A lone glutamate supplies the only charge in an otherwise neutral site on the target, a DUF4352 domain-containing protein from Candidatus Pacearchaeota. Around it lie strands and loops rich in serine, threonine, alanine and glycine. The starting design was a helical minibinder of 70 residues.

Target sequence: MVEEGVTKFGKNIKLVCDDVNFEASYSAGTISIANTGNVPIFRVSLQMTTGGNYQTKDITEFSGGSSWPTNGLNQGGTFSGTIDVGSAEKIIVSPILIGTSAKGKKTFICGGQYGQELAV

Starting binder: QNDSKMFFRFFSKAFRAIEKFEKKKGSGKALPILVEIEFLLRVLQKFAKNNKKYRKMVRKFRKFFKKIAQ

A model of the two together, with the target as the first chain:
Amino acid sequence: MVEEGVTKFGKNIKLVCDDVNFEASYSAGTISIANTGNVPIFRVSLQMTTGGNYQTKDITEFSGGSSWPTNGLNQGGTFSGTIDVGSAEKIIVSPILIGTSAKGKKTFICGGQYGQELAV
Amino acid sequence: QNDSKMFFRFFSKAFRAIEKFEKKKGSGKALPILVEIEFLLRVLQKFAKNNKKYRKMVRKFRKFFKKIAQ
């Protein structure tokens, strides 16, 4: 059950996911991400799939992801980092947004259709 | 416009990546930069999709990069 009270730009943060545009690639152990839209990308979530098992981590949980910009990846920004995904067969990269709720700042993962699947 | 500004931002990053590649060519750090350049070219191609001038610029950039990467 997900609370729908998180807002950004004066609208429900889930609707902001429709406005996010980014490119992502994984090659030779390196993840590359470009913000091609107008919405800042606070962080990204990586879902790593191996033989039917799933593990999900925020990019900053990887040593190569610690350089992710503190205030997020802004319009026209790029990130490149060495990310060890172990034996994963695919990665789904999902934007993480930050918005405002009744209890303060809150993150929201733009999952499902908003994620980008990358072959490993 | 907005697409033009974005194209030039990524184009500028691609040139900077070429400069980094030239300095690190033949070292253990060249491969990540090569990956970065190929990624930026893909991004540029998307912005150039419906713009003949931008497509021409991307093609010239690829020829330049291919020459440097030899």

All structures and binding effects described here, however plausible, were computed and not measured.

In the starting model, binder helix 1 lay along target Q75, G76 and T78, with its F10 also reaching target A34 and T36. Helix 2 set binder F39 across the strands and paired binder K46 with the target's glutamate, E23. Every swap was made in the binder, on the running best at that point.

## Mutant 1

N2S + R9L + F39M + L40D lowered computed binding. On helix 1, S2 lost the asparagine's hydrogen bond to target Q75, and L9 lost the arginine's bond to that residue's backbone. On helix 2, M39 reached target T78 but left S25 and I33, while D40 formed a hydrogen bond to T78. The losses seem to have outweighed the gains, though no single swap could be blamed.

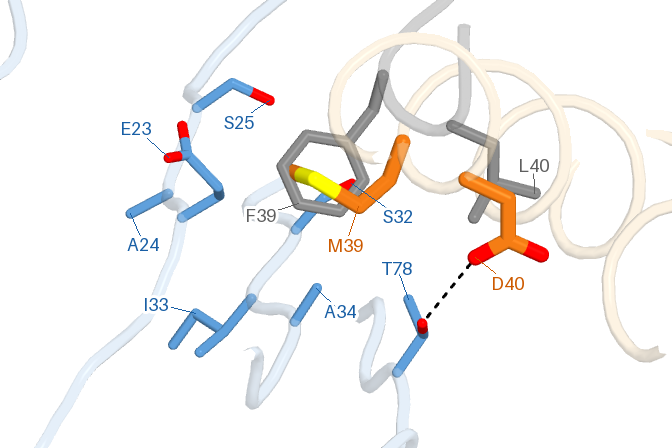
F39M and L40D beside target E23, S25, I33 and T78, with old side chains in gray, new ones in orange and target residues in blue. In every panel, a dashed line is a polar contact in that particular model; the text goes by what most predictions agree on, which may be fewer bonds.

## Mutant 2

With N2R, computed binding fell sharply. Binder N2, at the start of helix 1, had hydrogen bonded to target Q75, whereas the mutant could not be docked reliably. A long, charged side chain may fit poorly beside this loop, but there were no dependable contacts to confirm it.

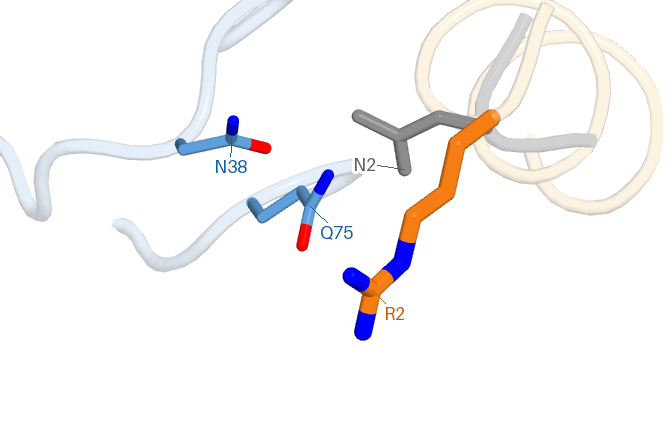
N2R laid onto the earlier design's pose, near target N38 and Q75.

## Mutant 3

M6L raised computed binding and became the running best. The helix 1 methionine had rested against target T36, Q75 and G76, while leucine touched only Q75, so the contacts did not explain the gain. Leucine is less flexible and forms helices readily, which may have steadied this end of the binder.

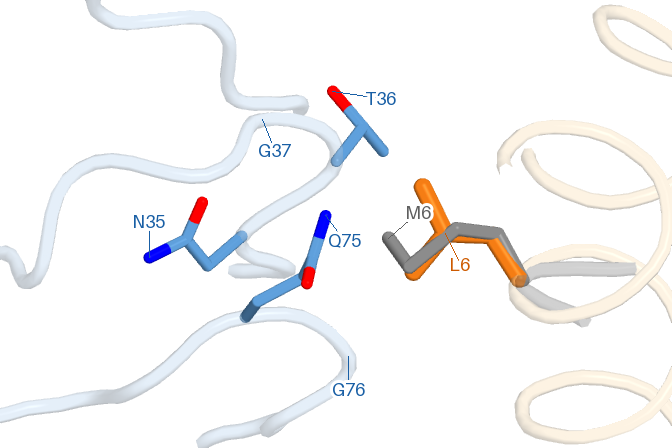
M6L beside target T36, Q75 and G76.

## Mutant 4

Computed binding went up with K13Q, which joined M6L in the running best. The helix 1 lysine had simply leaned on target T78. Glutamine hydrogen bonded to the T78 side chain and to the backbone of target G76 and T78. Its amide can both donate and accept hydrogen bonds, which probably suited this exposed stretch of strand. Binder F10 drew away from T78, but binder F39 and L40 now met it, and binder E36 reached target S80.

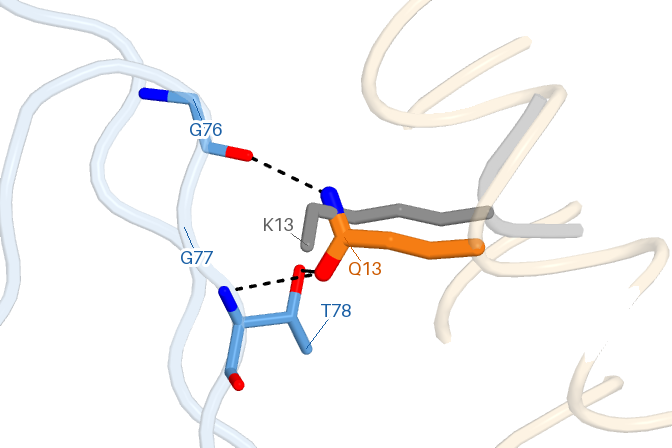
K13Q beside target G76, G77 and T78.

## Mutant 5

K66R left computed binding essentially unchanged and was not kept. Neither lysine nor arginine at this helix 3 position made lasting contact with the target, and the swap preserved the positive charge.

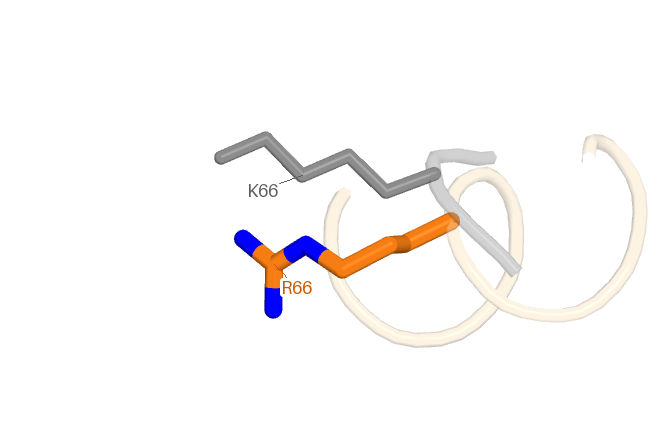
K66R, with no target residue near enough to be drawn.

## Mutant 6

F10M brought a large drop in computed binding. The helix 1 phenylalanine had covered target A34, T36 and G76, and with methionine no trustworthy complex emerged. Such small residues leave a shallow surface, which a flat, rigid ring probably covers better than a flexible chain.

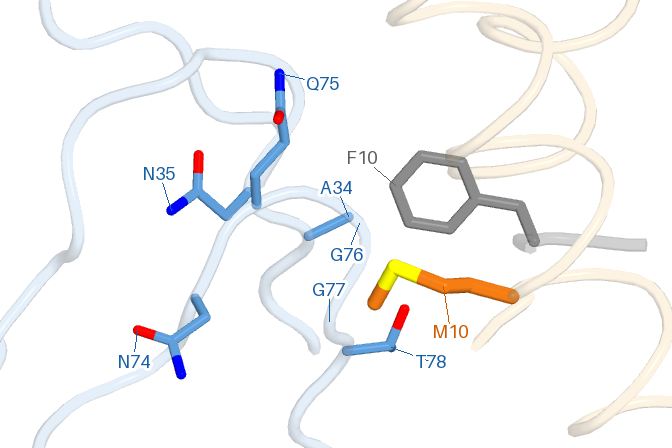
F10M laid onto the earlier design's pose, near target A34, G76 and T78.

## Mutant 7

For R9F + V35R + R42F + F47Y, computed binding went down steeply. Binder F9 stayed against target G76 but could not hydrogen bond to the Q75 backbone. On helix 2, R35 added target A28 to the valine's contact with T30, F42 only grazed target E23 where arginine had grazed S25, and Y47 largely withdrew from target T36. These modest changes did not clearly account for so large a fall.

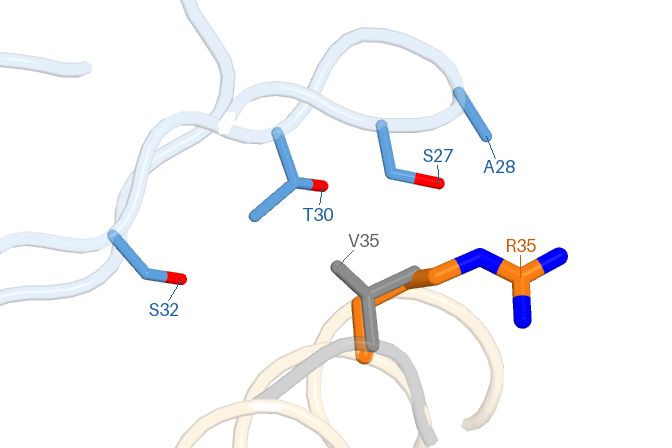
V35R beside target S27, A28, T30 and S32.

## Mutant 8

R9S made no appreciable difference to computed binding, so the running best stood. Serine gave up the arginine's hydrogen bond to the backbone of target Q75, made one to the backbone of G76, and still sat against that glycine. One backbone bond apparently served as well as the other.

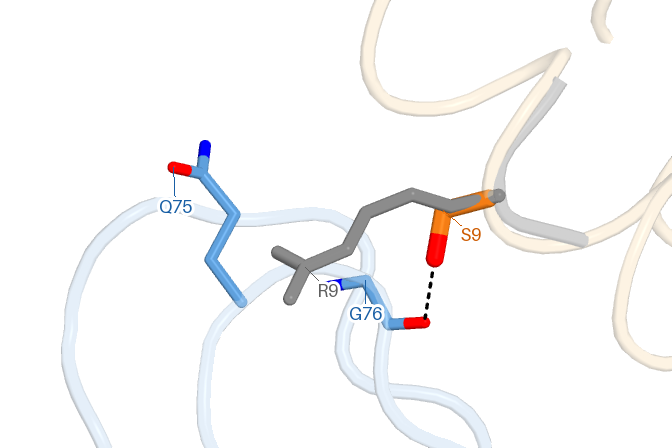
R9S beside target Q75 and G76.

## Mutant 9

Computed binding also held level with R9M, which was set aside. Methionine retained the contact with target G76 without any hydrogen bond, suggesting that neither the charge nor the backbone bond of binder R9 contributed much.

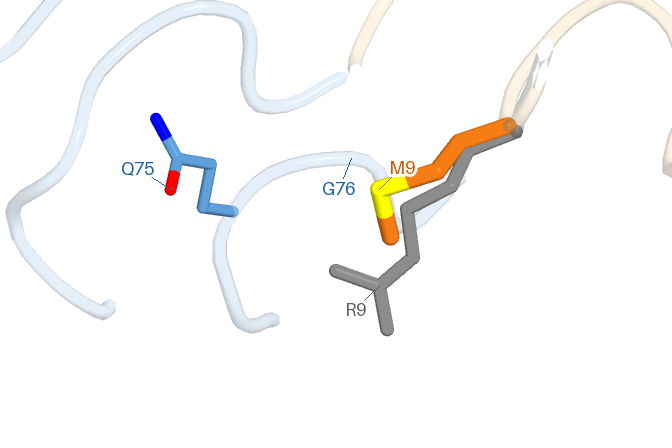
R9M beside target Q75 and G76.

## Mutant 10

V35N + E36K + F39L + L40I, all on helix 2, reduced computed binding. Binder N35 gained hydrogen bonds to target S25, S32 and the T30 backbone, and binder R42 formed a salt bridge with target E23. The new K36 and I40 kept the existing contacts with target S80 and T78, respectively, but L39 fell short of S25 and T78. The added polar bonds may not have made up for the missing ring, although the swaps were not separated here.

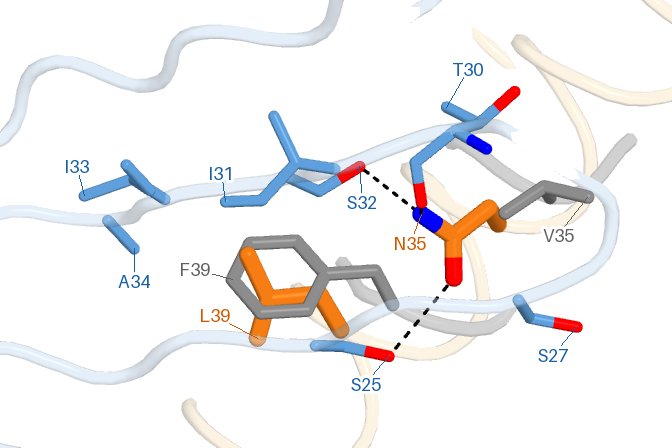
F39L and V35N beside target S25, T30, S32 and A34.

## Mutant 11

Computed binding declined with F10I + Q13N + P32A + K46Q. Binder I10 kept target G76 but uncovered A34 and T36, and the shorter N13 lost the bond to the target T78 backbone. On helix 2, A32 remained at the fringe of the interface, as proline had been, while neutral Q46 gave up the salt bridge with target E23. Any of these losses could have contributed.

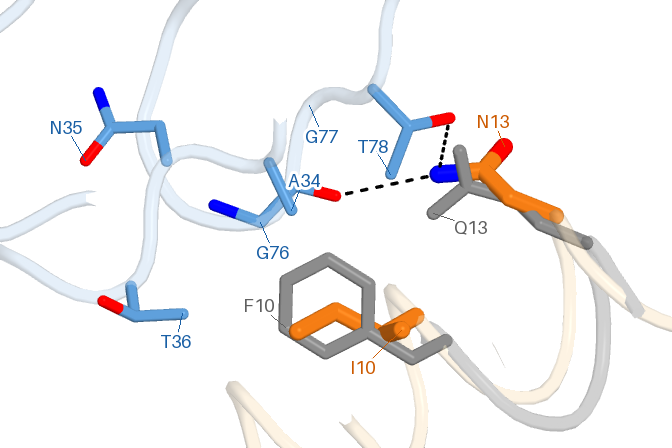
F10I and Q13N beside target A34, T36, G76 and T78.

## Mutant 12

R9S + I18L + F65L + K67R increased computed binding, and all four swaps entered the running best. Binder S9 again hydrogen bonded to the backbone of target G76. Position 18 on helix 1 and positions 65 and 67 on helix 3 had no persistent target contact before or after. Since R9S alone had been neutral, the other swaps may have helped through the binder's own fold, but the contacts offered no explanation.

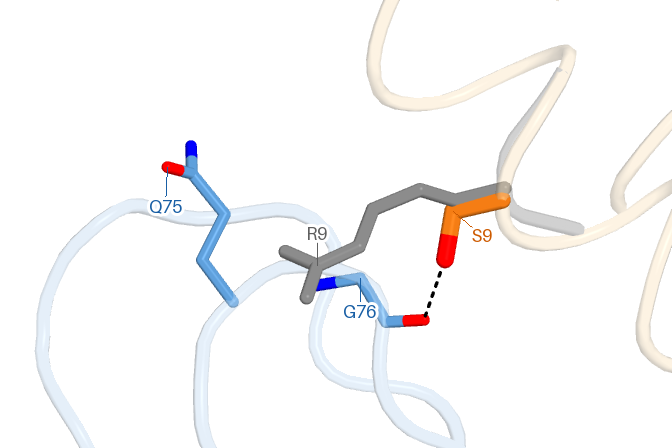
R9S beside target Q75 and G76.

## Mutant 13

Q13R + E36L + F39Y + K46I sent computed binding far down, and no credible placement was found. The swaps removed the amide that bonded to target G76 and T78, the glutamate against target S80, and the charge paired with target E23. They also added a hydroxyl to the closely packed ring at binder position 39. The share of each was unknown.

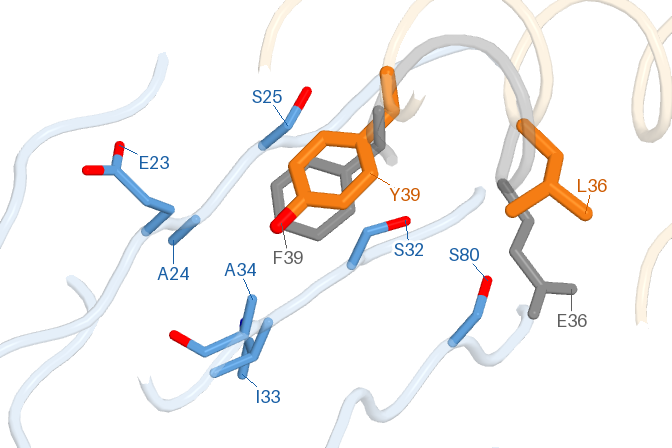
F39Y and E36L laid onto the earlier design's pose, near target E23, S32, A34 and S80.

## Mutant 14

Computed binding fell heavily for N2Y + F10Y + P32L + E36N, leaving the binder's position uncertain. Binder N2 by then only brushed target Q75, P32 was similarly marginal, and E36 lay against target S80. Binder F10 had the broadest contact, over target A34, T36 and G76, so a poorly accommodated tyrosine hydroxyl was one possible cause among several.

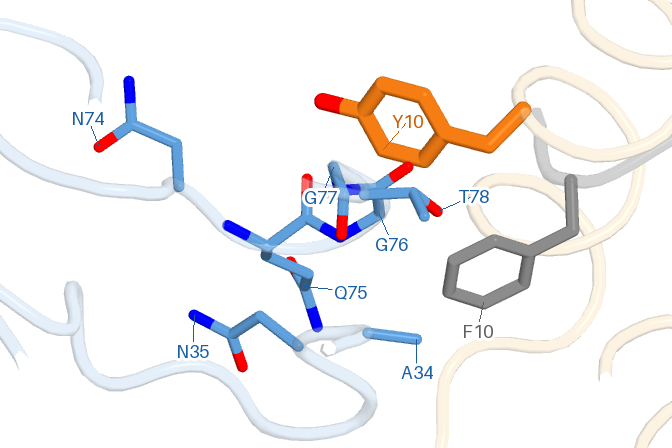
F10Y laid onto the earlier design's pose, near target A34, G76 and T78.

## Mutant 15

With L40F, computed binding dropped markedly. The helix 2 phenylalanine still touched target T78, as leucine had. However, binder Q13 lost its bond to the T78 backbone, and binder V35 lost contact with target T30. The larger ring may have nudged both helices out of position.

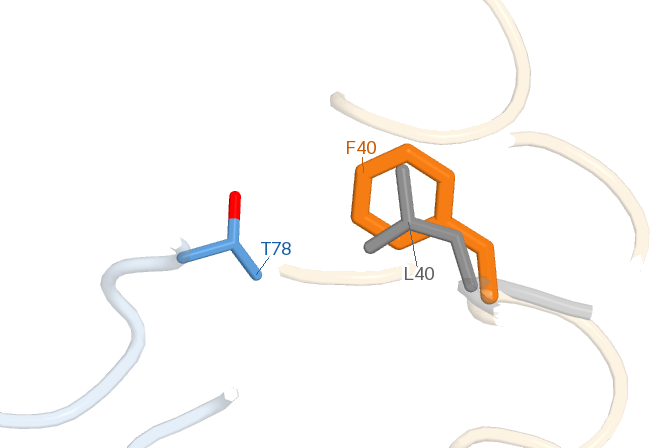
L40F beside target T78.

## Mutant 16

L6T + Q13Y + F39W + V43H cut computed binding severely and gave no reliable complex. Binder L6 had rested on target Q75, Q13 had bonded to target G76 and T78, and F39 and V43 had both lain against target E23. Bulkier rings at positions 13, 39 and 43 may have overcrowded the interface, though none was tested alone.

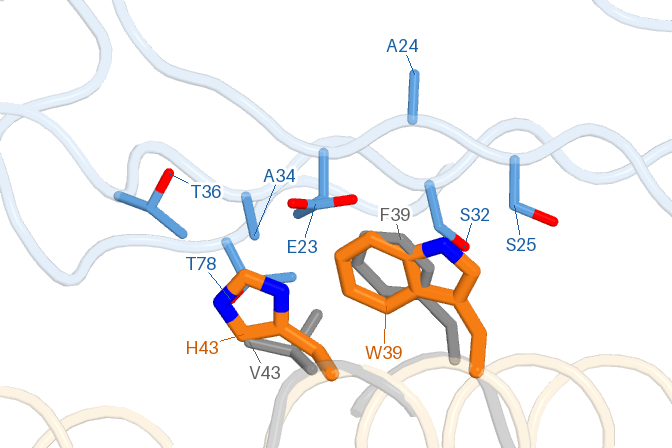
F39W and V43H laid onto the earlier design's pose, near target E23, A34, T36 and T78.

## Mutant 17

On its own, F39L lowered computed binding. Leucine held on to target E23, A24, S32 and I33 but no longer reached S25, A34 or T78. Binder R42 gained a salt bridge to target E23 and a bond to the A24 backbone, and binder V43 met target T36, yet these did not compensate. As mutant 10 had hinted, the broad phenyl ring appeared to matter more than extra polar bonds nearby.

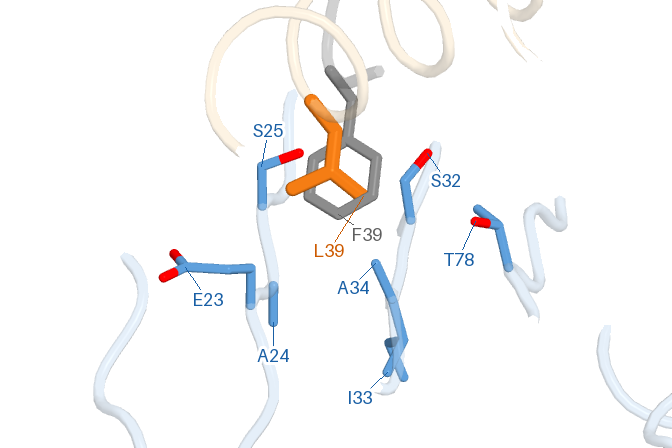
F39L beside target E23, S25, A34 and T78.

## Mutant 18

A steep loss of computed binding followed L6S + E36K + F39A + R42N, and the complex could not be modelled with confidence. Alanine removed the ring that spanned the target's strands, a likely contributor given the F39L result. The other swaps shortened the side chain against target Q75, reversed the charge beside S80, and replaced an arginine that had hydrogen bonded to S25.

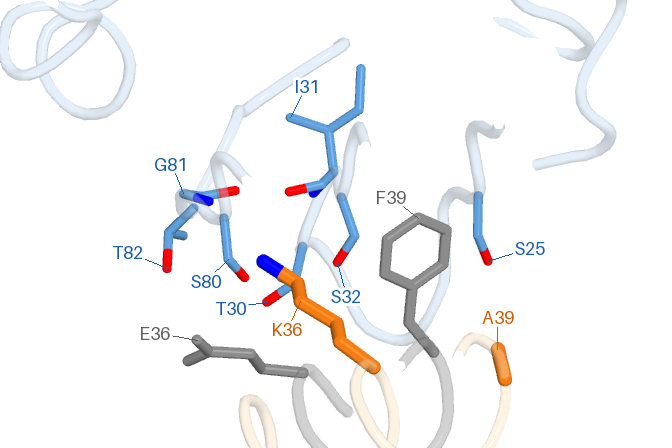
F39A and E36K laid onto the earlier design's pose, near target S25, S32 and S80.

## The final design

The best design overall was mutant 12, which carried M6L + R9S + K13Q + I18L + F65L + K67R. Its computed binding was far above that of the start, and its interface was predicted with confidence.

Final binder: QNDSKLFFSFFSQAFRALEKFEKKKGSGKALPILVEIEFLLRVLQKFAKNNKKYRKMVRKFRKFLKRIAQ

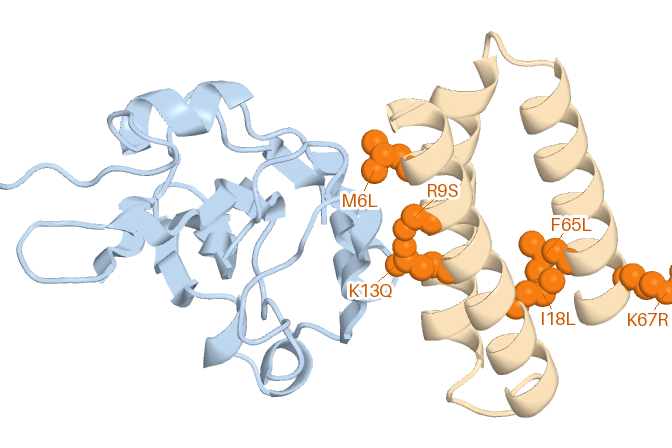
The whole final complex, with the target in pale blue, the binder in pale orange and side chains that differ from the start as orange spheres.

## What the target wants

The predictions favored two phenylalanines on this shallow site: binder F10 over target A34, T36 and G76, and binder F39 across the strands from target E23 to T78. They also favored glutamine at binder position 13, bonding to target G76 and T78, and leucine at positions 6 and 40, against target Q75 and T78. Binder K46 kept its salt bridge with target E23, although its value was never isolated. Position 9 was permissive, accepting arginine, serine or methionine.

The swaps to avoid, by these predictions, were methionine at binder position 10, leucine at 39, phenylalanine at 40 and arginine at 2. Tyrosine at 10 or 39 and tryptophan at 39 also fared badly, but only in combinations. Added polar bonds did not restore computed binding in any mutant that had lost F39.